# Side-chain replacements in a minibinder against a PPOX class oxidoreductase

The target was a PPOX class F420-dependent oxidoreductase from Actinomycetes.

Target sequence: MPTLTDHARSLFARPILGWVTVIRPDGSPHNSVVWLDVEGDTVLFNTAIGRAKERYLRENPSVSVSVLDPDHAFSWASVSGTATFTTDDGNEVIHRLAHKYTGADFRELAEDERRVTVRVTPEHLVEQSSH

Starting binder sequence: SIEEEAARLGDTVEQLKELRAYGREMKVLMKKGLAFGDPEGDSEEQVALSERFLEVQEKARALTEMAG

All structures and effects on binding were predicted computationally rather than measured.

## Trial 1

Against the starting binder, p.Leu9Val/p.Glu65Met was predicted to bind tighter, and became the current lead. On binder helix 3, Glu65 had only grazed target Trp76, whereas methionine settled against it, plausibly a better match for an aromatic ring. Neither residue at binder position 9 made lasting contact, but the replacements were not tested separately.

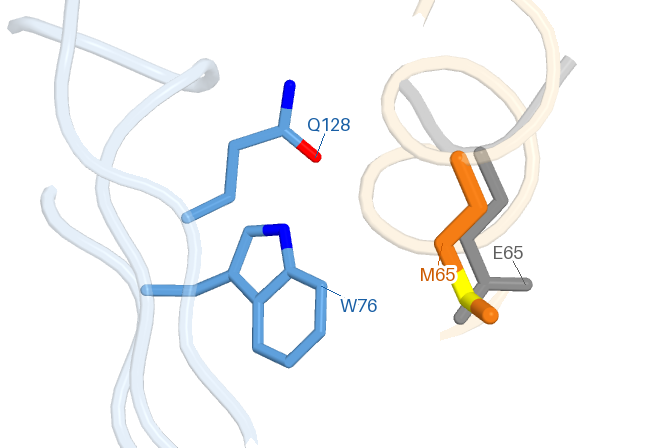
The p.Glu65Met replacement near target Trp76 and Gln128, with the old side chain gray, the new orange and target residues blue. Only one of the repeated predictions is pictured each time, with dashes for its possible hydrogen bonds; the text goes by what most predictions agree on, which may be fewer bonds.

## Trial 2

Taken alone, p.Asp11Met was expected to bind more tightly than the current lead, and was carried forward. The binder's loop aspartate had no stable partner, while methionine reached target Phe74, probably helping to cover that hydrophobic ring.

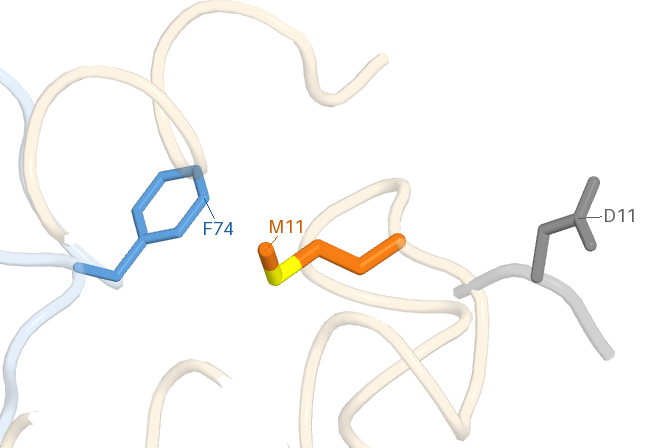
The p.Asp11Met replacement beside target Phe74, with the old binder laid onto the new pose.

## Trial 3

The predicted consequence of p.Thr64Asn/p.Met65Thr was a loss of binding, so the current lead stayed. Binder Asn64 still touched target Phe74 and hydrogen-bonded to the Ala73 backbone, but gave up threonine's bonds to target Trp76 and Gln128. Binder Thr65 also let go of that tryptophan, so either replacement could have contributed.

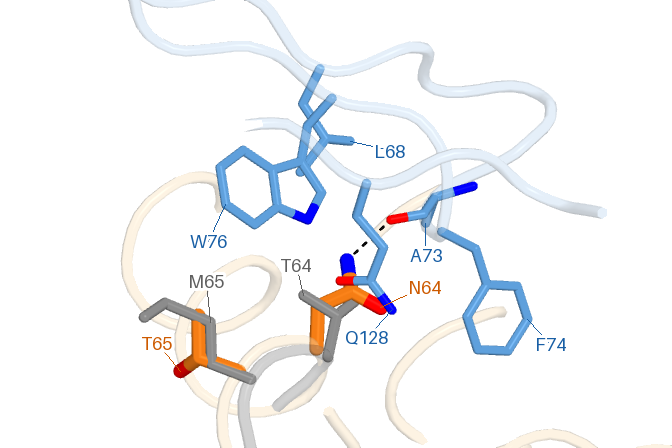
The p.Thr64Asn/p.Met65Thr replacements near target Ala73, Phe74, Trp76 and Gln128.

## Trial 4

The p.Leu54Thr/p.Ala67Leu variant was modelled as binding less avidly than the current lead, and was dropped. On binder helix 3, the smaller, more polar Thr54 retained target Trp19, Asn31 and Ser32 but lost Val33. Binder Leu67 touched target Phe74, as alanine had. Poorer packing at position 54 was a plausible but unproven cause.

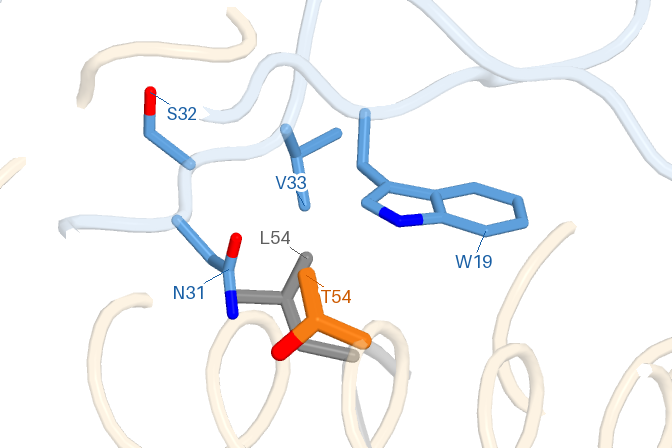
The p.Leu54Thr replacement among target Trp19, Asn31, Ser32 and Val33.

## Trial 5

Set against the current lead, p.Asp38Glu/p.Gln57Ile was far inferior in predicted binding, and was discarded. Binder Glu38 kept the contact with target Phe106 and the salt bridge to Arg107, while binder Ile57 still met target Trp19. Hydrogen bonds from binder Arg61 to target Ser66 and binder Thr64 to target Gln128 disappeared, but the contacts did not readily explain so large a drop.

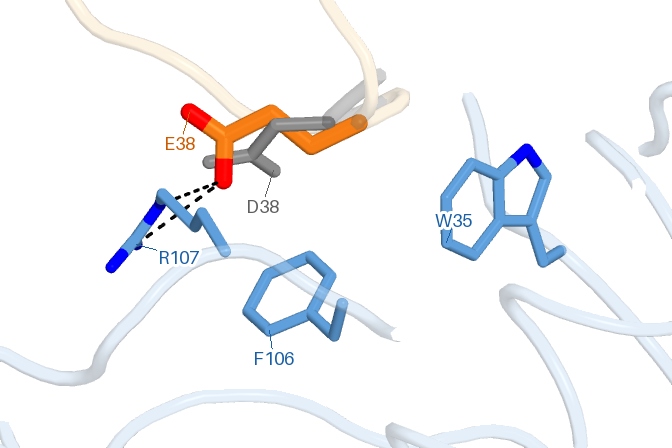
The p.Asp38Glu replacement near target Trp35, Phe106 and Arg107.

## Trial 6

The binder was altered by p.Asp38Tyr/p.Leu54Tyr, and its modelled grip loosened greatly, leaving the current lead in place. Binder Tyr38 exchanged target Phe106 and the Arg107 salt bridge for Trp35, and binder Tyr54 lost target Ser32 and Val33. The pose shifted, suggesting that one or both rings fitted poorly.

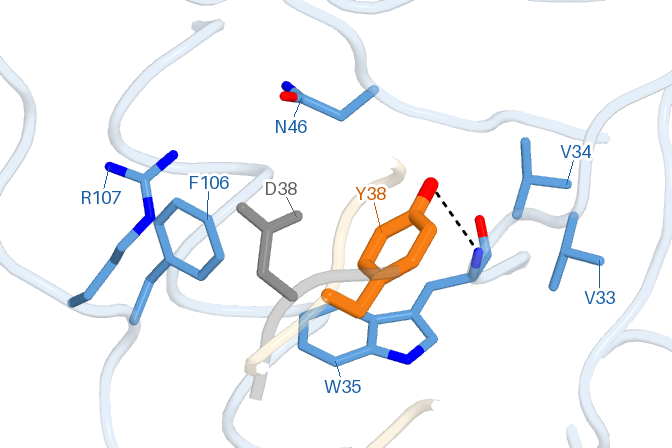
The p.Asp38Tyr replacement near target Val33, Trp35, Phe106 and Arg107.

## Trial 7

Compared with the current lead, p.Gly37Leu was predicted to bind more weakly, and was not kept. The binder's loop glycine had brushed target Trp35 and Phe106. Leucine reached target Thr102, but neighbouring binder Pro39 came away from target Val33 and Val34. The loop may need glycine's small size or conformational freedom to seat itself.

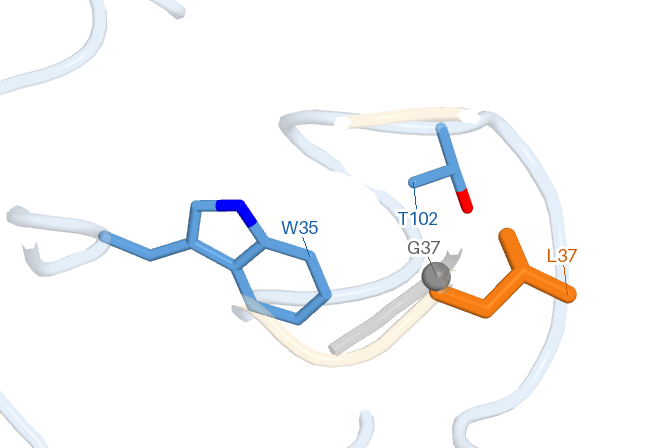
The p.Gly37Leu replacement beside target Trp35 and Thr102.

## Trial 8

On its own, p.Glu40Ile was expected to bind far less tightly than the current lead, and was rejected. Binder Glu40 had hydrogen-bonded to target Thr47 and formed salt bridges with target Arg51, Lys53 and Arg115. Isoleucine touched only target Val33, and leaving that basic cluster without its acidic partner probably explained the loss.

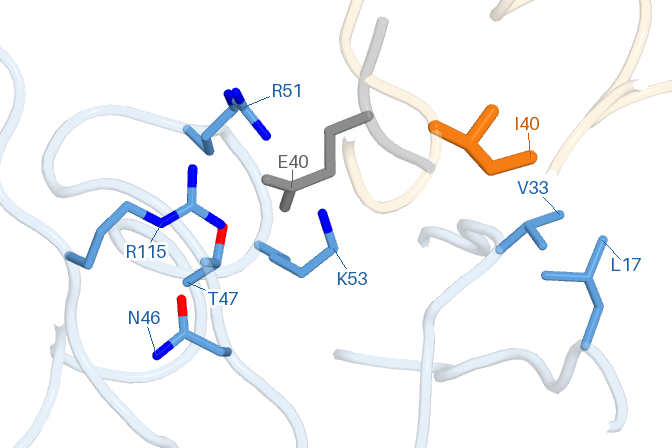
The p.Glu40Ile replacement near target Val33, Thr47, Arg51, Lys53 and Arg115.

## Trial 9

For p.Glu40Asp/p.Ser50Ala, the computed result was a loss of binding, and the current lead stood. Binder Asp40 kept salt bridges to target Arg51 and Arg115, but held Lys53 only through a backbone hydrogen bond. Binder Ala50 met target Ser32, while binder Pro39 left target Val33 and Val34. The shorter acid may have rearranged the loop, though its effect was not isolated.

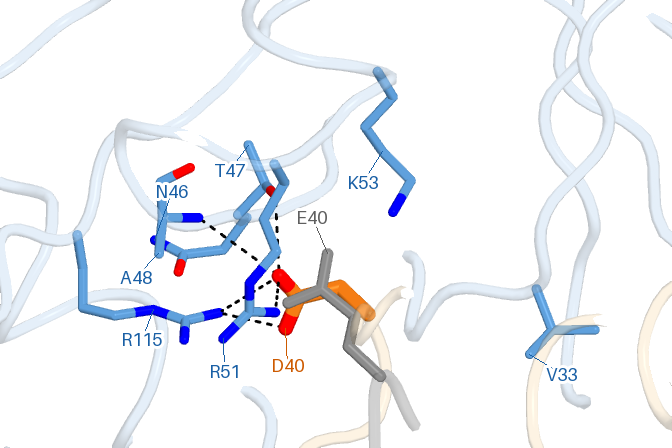
The p.Glu40Asp replacement near target Thr47, Ala48, Arg51, Lys53 and Arg115.

## Trial 10

The p.Met11Arg/p.Asp38Ser variant was predicted to bind far less avidly than the current lead, and was set aside. Binder Arg11 still lay against target Phe74. Binder Ser38 touched target Trp35 and Phe106 but could not form the salt bridge to Arg107. Either change in charge could have been costly.

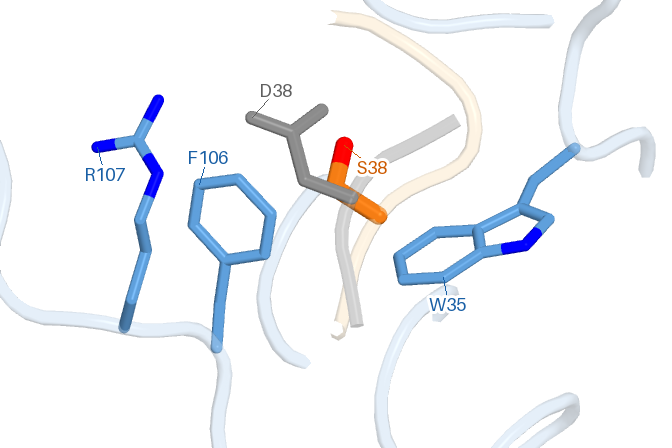
The p.Asp38Ser replacement beside target Trp35, Phe106 and Arg107.

## Trial 11

Beside the current lead, p.Met11Phe/p.Pro39Met showed far inferior computed binding, and was dropped. Binder Phe11 retained target Phe74. Binder Pro39 had rested on target Val33, Val34 and Trp35, whereas methionine met target Leu17 and Val33. Losing proline's rigidity may have unsettled the loop, although the phenylalanine could also have contributed.

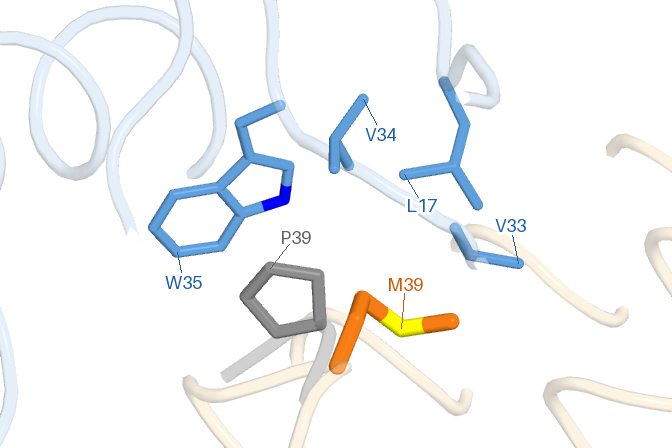
The p.Pro39Met replacement among target Leu17, Val33, Val34 and Trp35.

## Trial 12

With p.Lys27Phe/p.Asp38Val, the binder's predicted grip loosened greatly, and the current lead was retained. The replacements removed the charges that had paired binder Lys27 with target Asp71 and binder Asp38 with target Arg107. The variant could not be placed reliably on the target, so its contacts remained unknown.

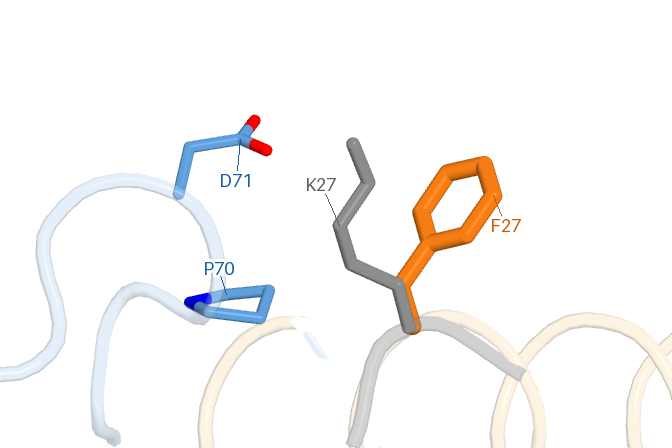
The p.Lys27Phe replacement near target Pro70 and Asp71, with the variant laid onto the earlier design's pose.

## Trial 13

Relative to the current lead, p.Phe53Tyr was predicted to bind tighter, and took its place. On binder helix 3, phenylalanine had touched target Leu17 and Val33. Tyrosine left the valine but stayed against the leucine and hydrogen-bonded to its backbone. That bond probably outweighed the contacts lost here and elsewhere.

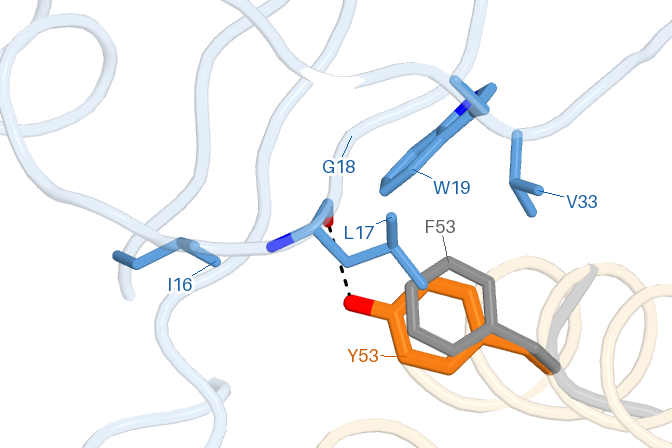
The p.Phe53Tyr replacement near target Leu17, Trp19 and Val33.

## Trial 14

Taken together, p.Val9Leu/p.Gly33Leu gave far tighter predicted binding than the current lead, and both were carried forward. Binder Val9 by now touched target Phe74, and restoring leucine extended its reach to target Ser130. On binder helix 2, Leu33 met target Leu17, where glycine had made no lasting contact. Both added nonpolar packing, and leucine may also have steadied helix 2, but their shares could not be separated.

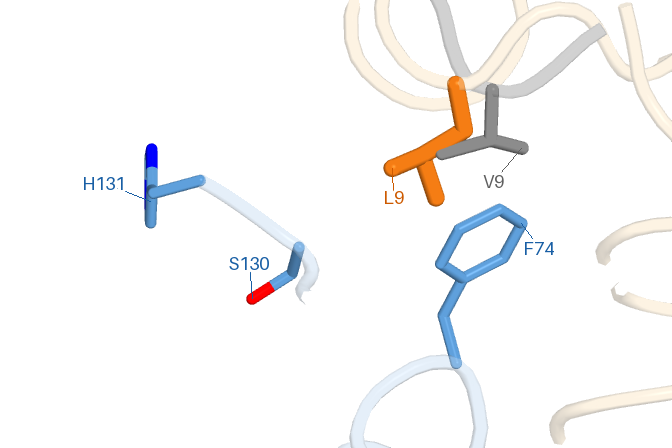
The p.Val9Leu replacement beside target Phe74, Ser130 and His131.

## Trial 15

The modelled effect of p.Ser50Met/p.Arg61Phe was a loss of binding, so the current lead stayed. Binder Met50 touched target Val33, as serine had. Binder Arg61 had spanned target Trp19 and Trp76, but phenylalanine reached only the latter. Arginine's length and cationic tip may suit these rings better, though position 50 changed too.

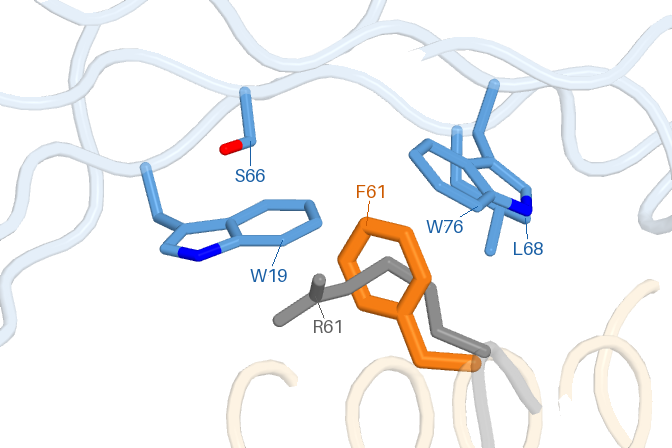
The p.Arg61Phe replacement near target Trp19, Ser66, Leu68 and Trp76.

## Trial 16

The p.Leu54Ile/p.Arg61His variant was expected to bind less avidly than the current lead, and was not kept. Both new side chains lost target Trp19 while retaining their other partners. New contacts from binder Thr64 to target Trp76 and Gln128 apparently did not compensate.

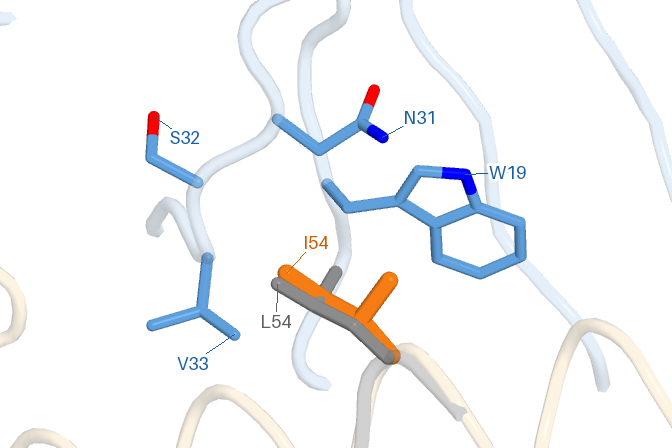
The p.Leu54Ile replacement among target Trp19, Asn31, Ser32 and Val33.

## Trial 17

Set against the current lead, p.Asp38Glu was about equal in predicted binding, and was not adopted. Glutamate preserved the contact with target Phe106 and the salt bridge to Arg107, suggesting that charge mattered more than length. This pointed to p.Gln57Ile, or the combination, as the liability in trial 5, although the binder had since changed.

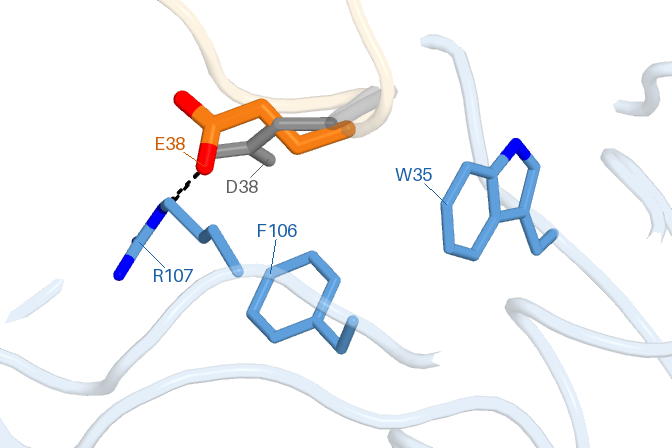
The p.Asp38Glu replacement beside target Trp35, Phe106 and Arg107.

## Trial 18

The binder was altered by p.Arg61Pro, which greatly loosened its computed grip, and the current lead stood. Proline touched target Leu68 instead of Trp19 and Trp76. Lacking a backbone amide hydrogen, it probably also distorted binder helix 3.

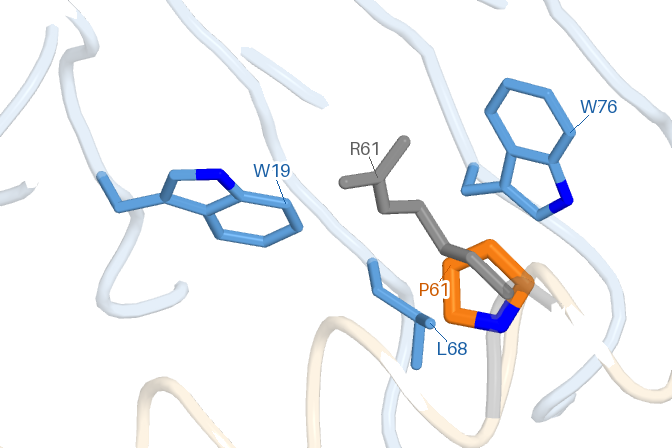
The p.Arg61Pro replacement near target Trp19, Leu68 and Trp76.

## The final design

The best design came from trial 14 and was predicted to bind far better than the start. It carried p.Asp11Met/p.Gly33Leu/p.Phe53Tyr/p.Glu65Met, with position 9 back at its original leucine.

Final binder sequence: SIEEEAARLGMTVEQLKELRAYGREMKVLMKKLLAFGDPEGDSEEQVALSERYLEVQEKARALTMMAG

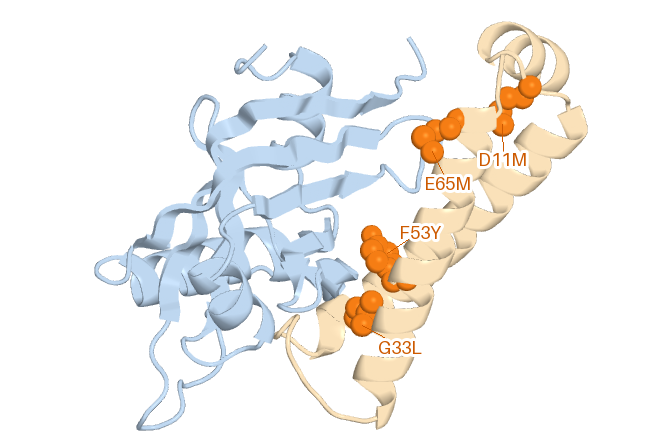
The final complex, with the target pale blue, the binder pale orange and side chains that differ from the start as orange spheres.

## What this target wants from a binder

The predictions favored an acidic binder loop, with either acid at position 38 facing target Arg107, and glutamate at 40 reaching target Arg51, Lys53 and Arg115. Binder Gly37 and, less certainly, Pro39 appeared to help seat that loop.

Elsewhere they favored nonpolar cover: binder Leu9 and Met11 on target Phe74, binder Met65 on target Trp76, binder Leu33 on target Leu17, and binder Leu54 against target Trp19 and Val33. Of these, only Met11 was tested alone. Binder Tyr53 usefully combined packing with a hydrogen bond to the target backbone. The preferred design also kept binder Gln57, Arg61 and Thr64 along the target's tryptophans, and binder Lys27 opposite target Asp71, though that evidence came mostly from paired replacements.

The predictions argued against removing either loop acid, adding bulk at binder position 37, loosening contact with target Trp19 or Trp76, and placing proline at position 61 in binder helix 3.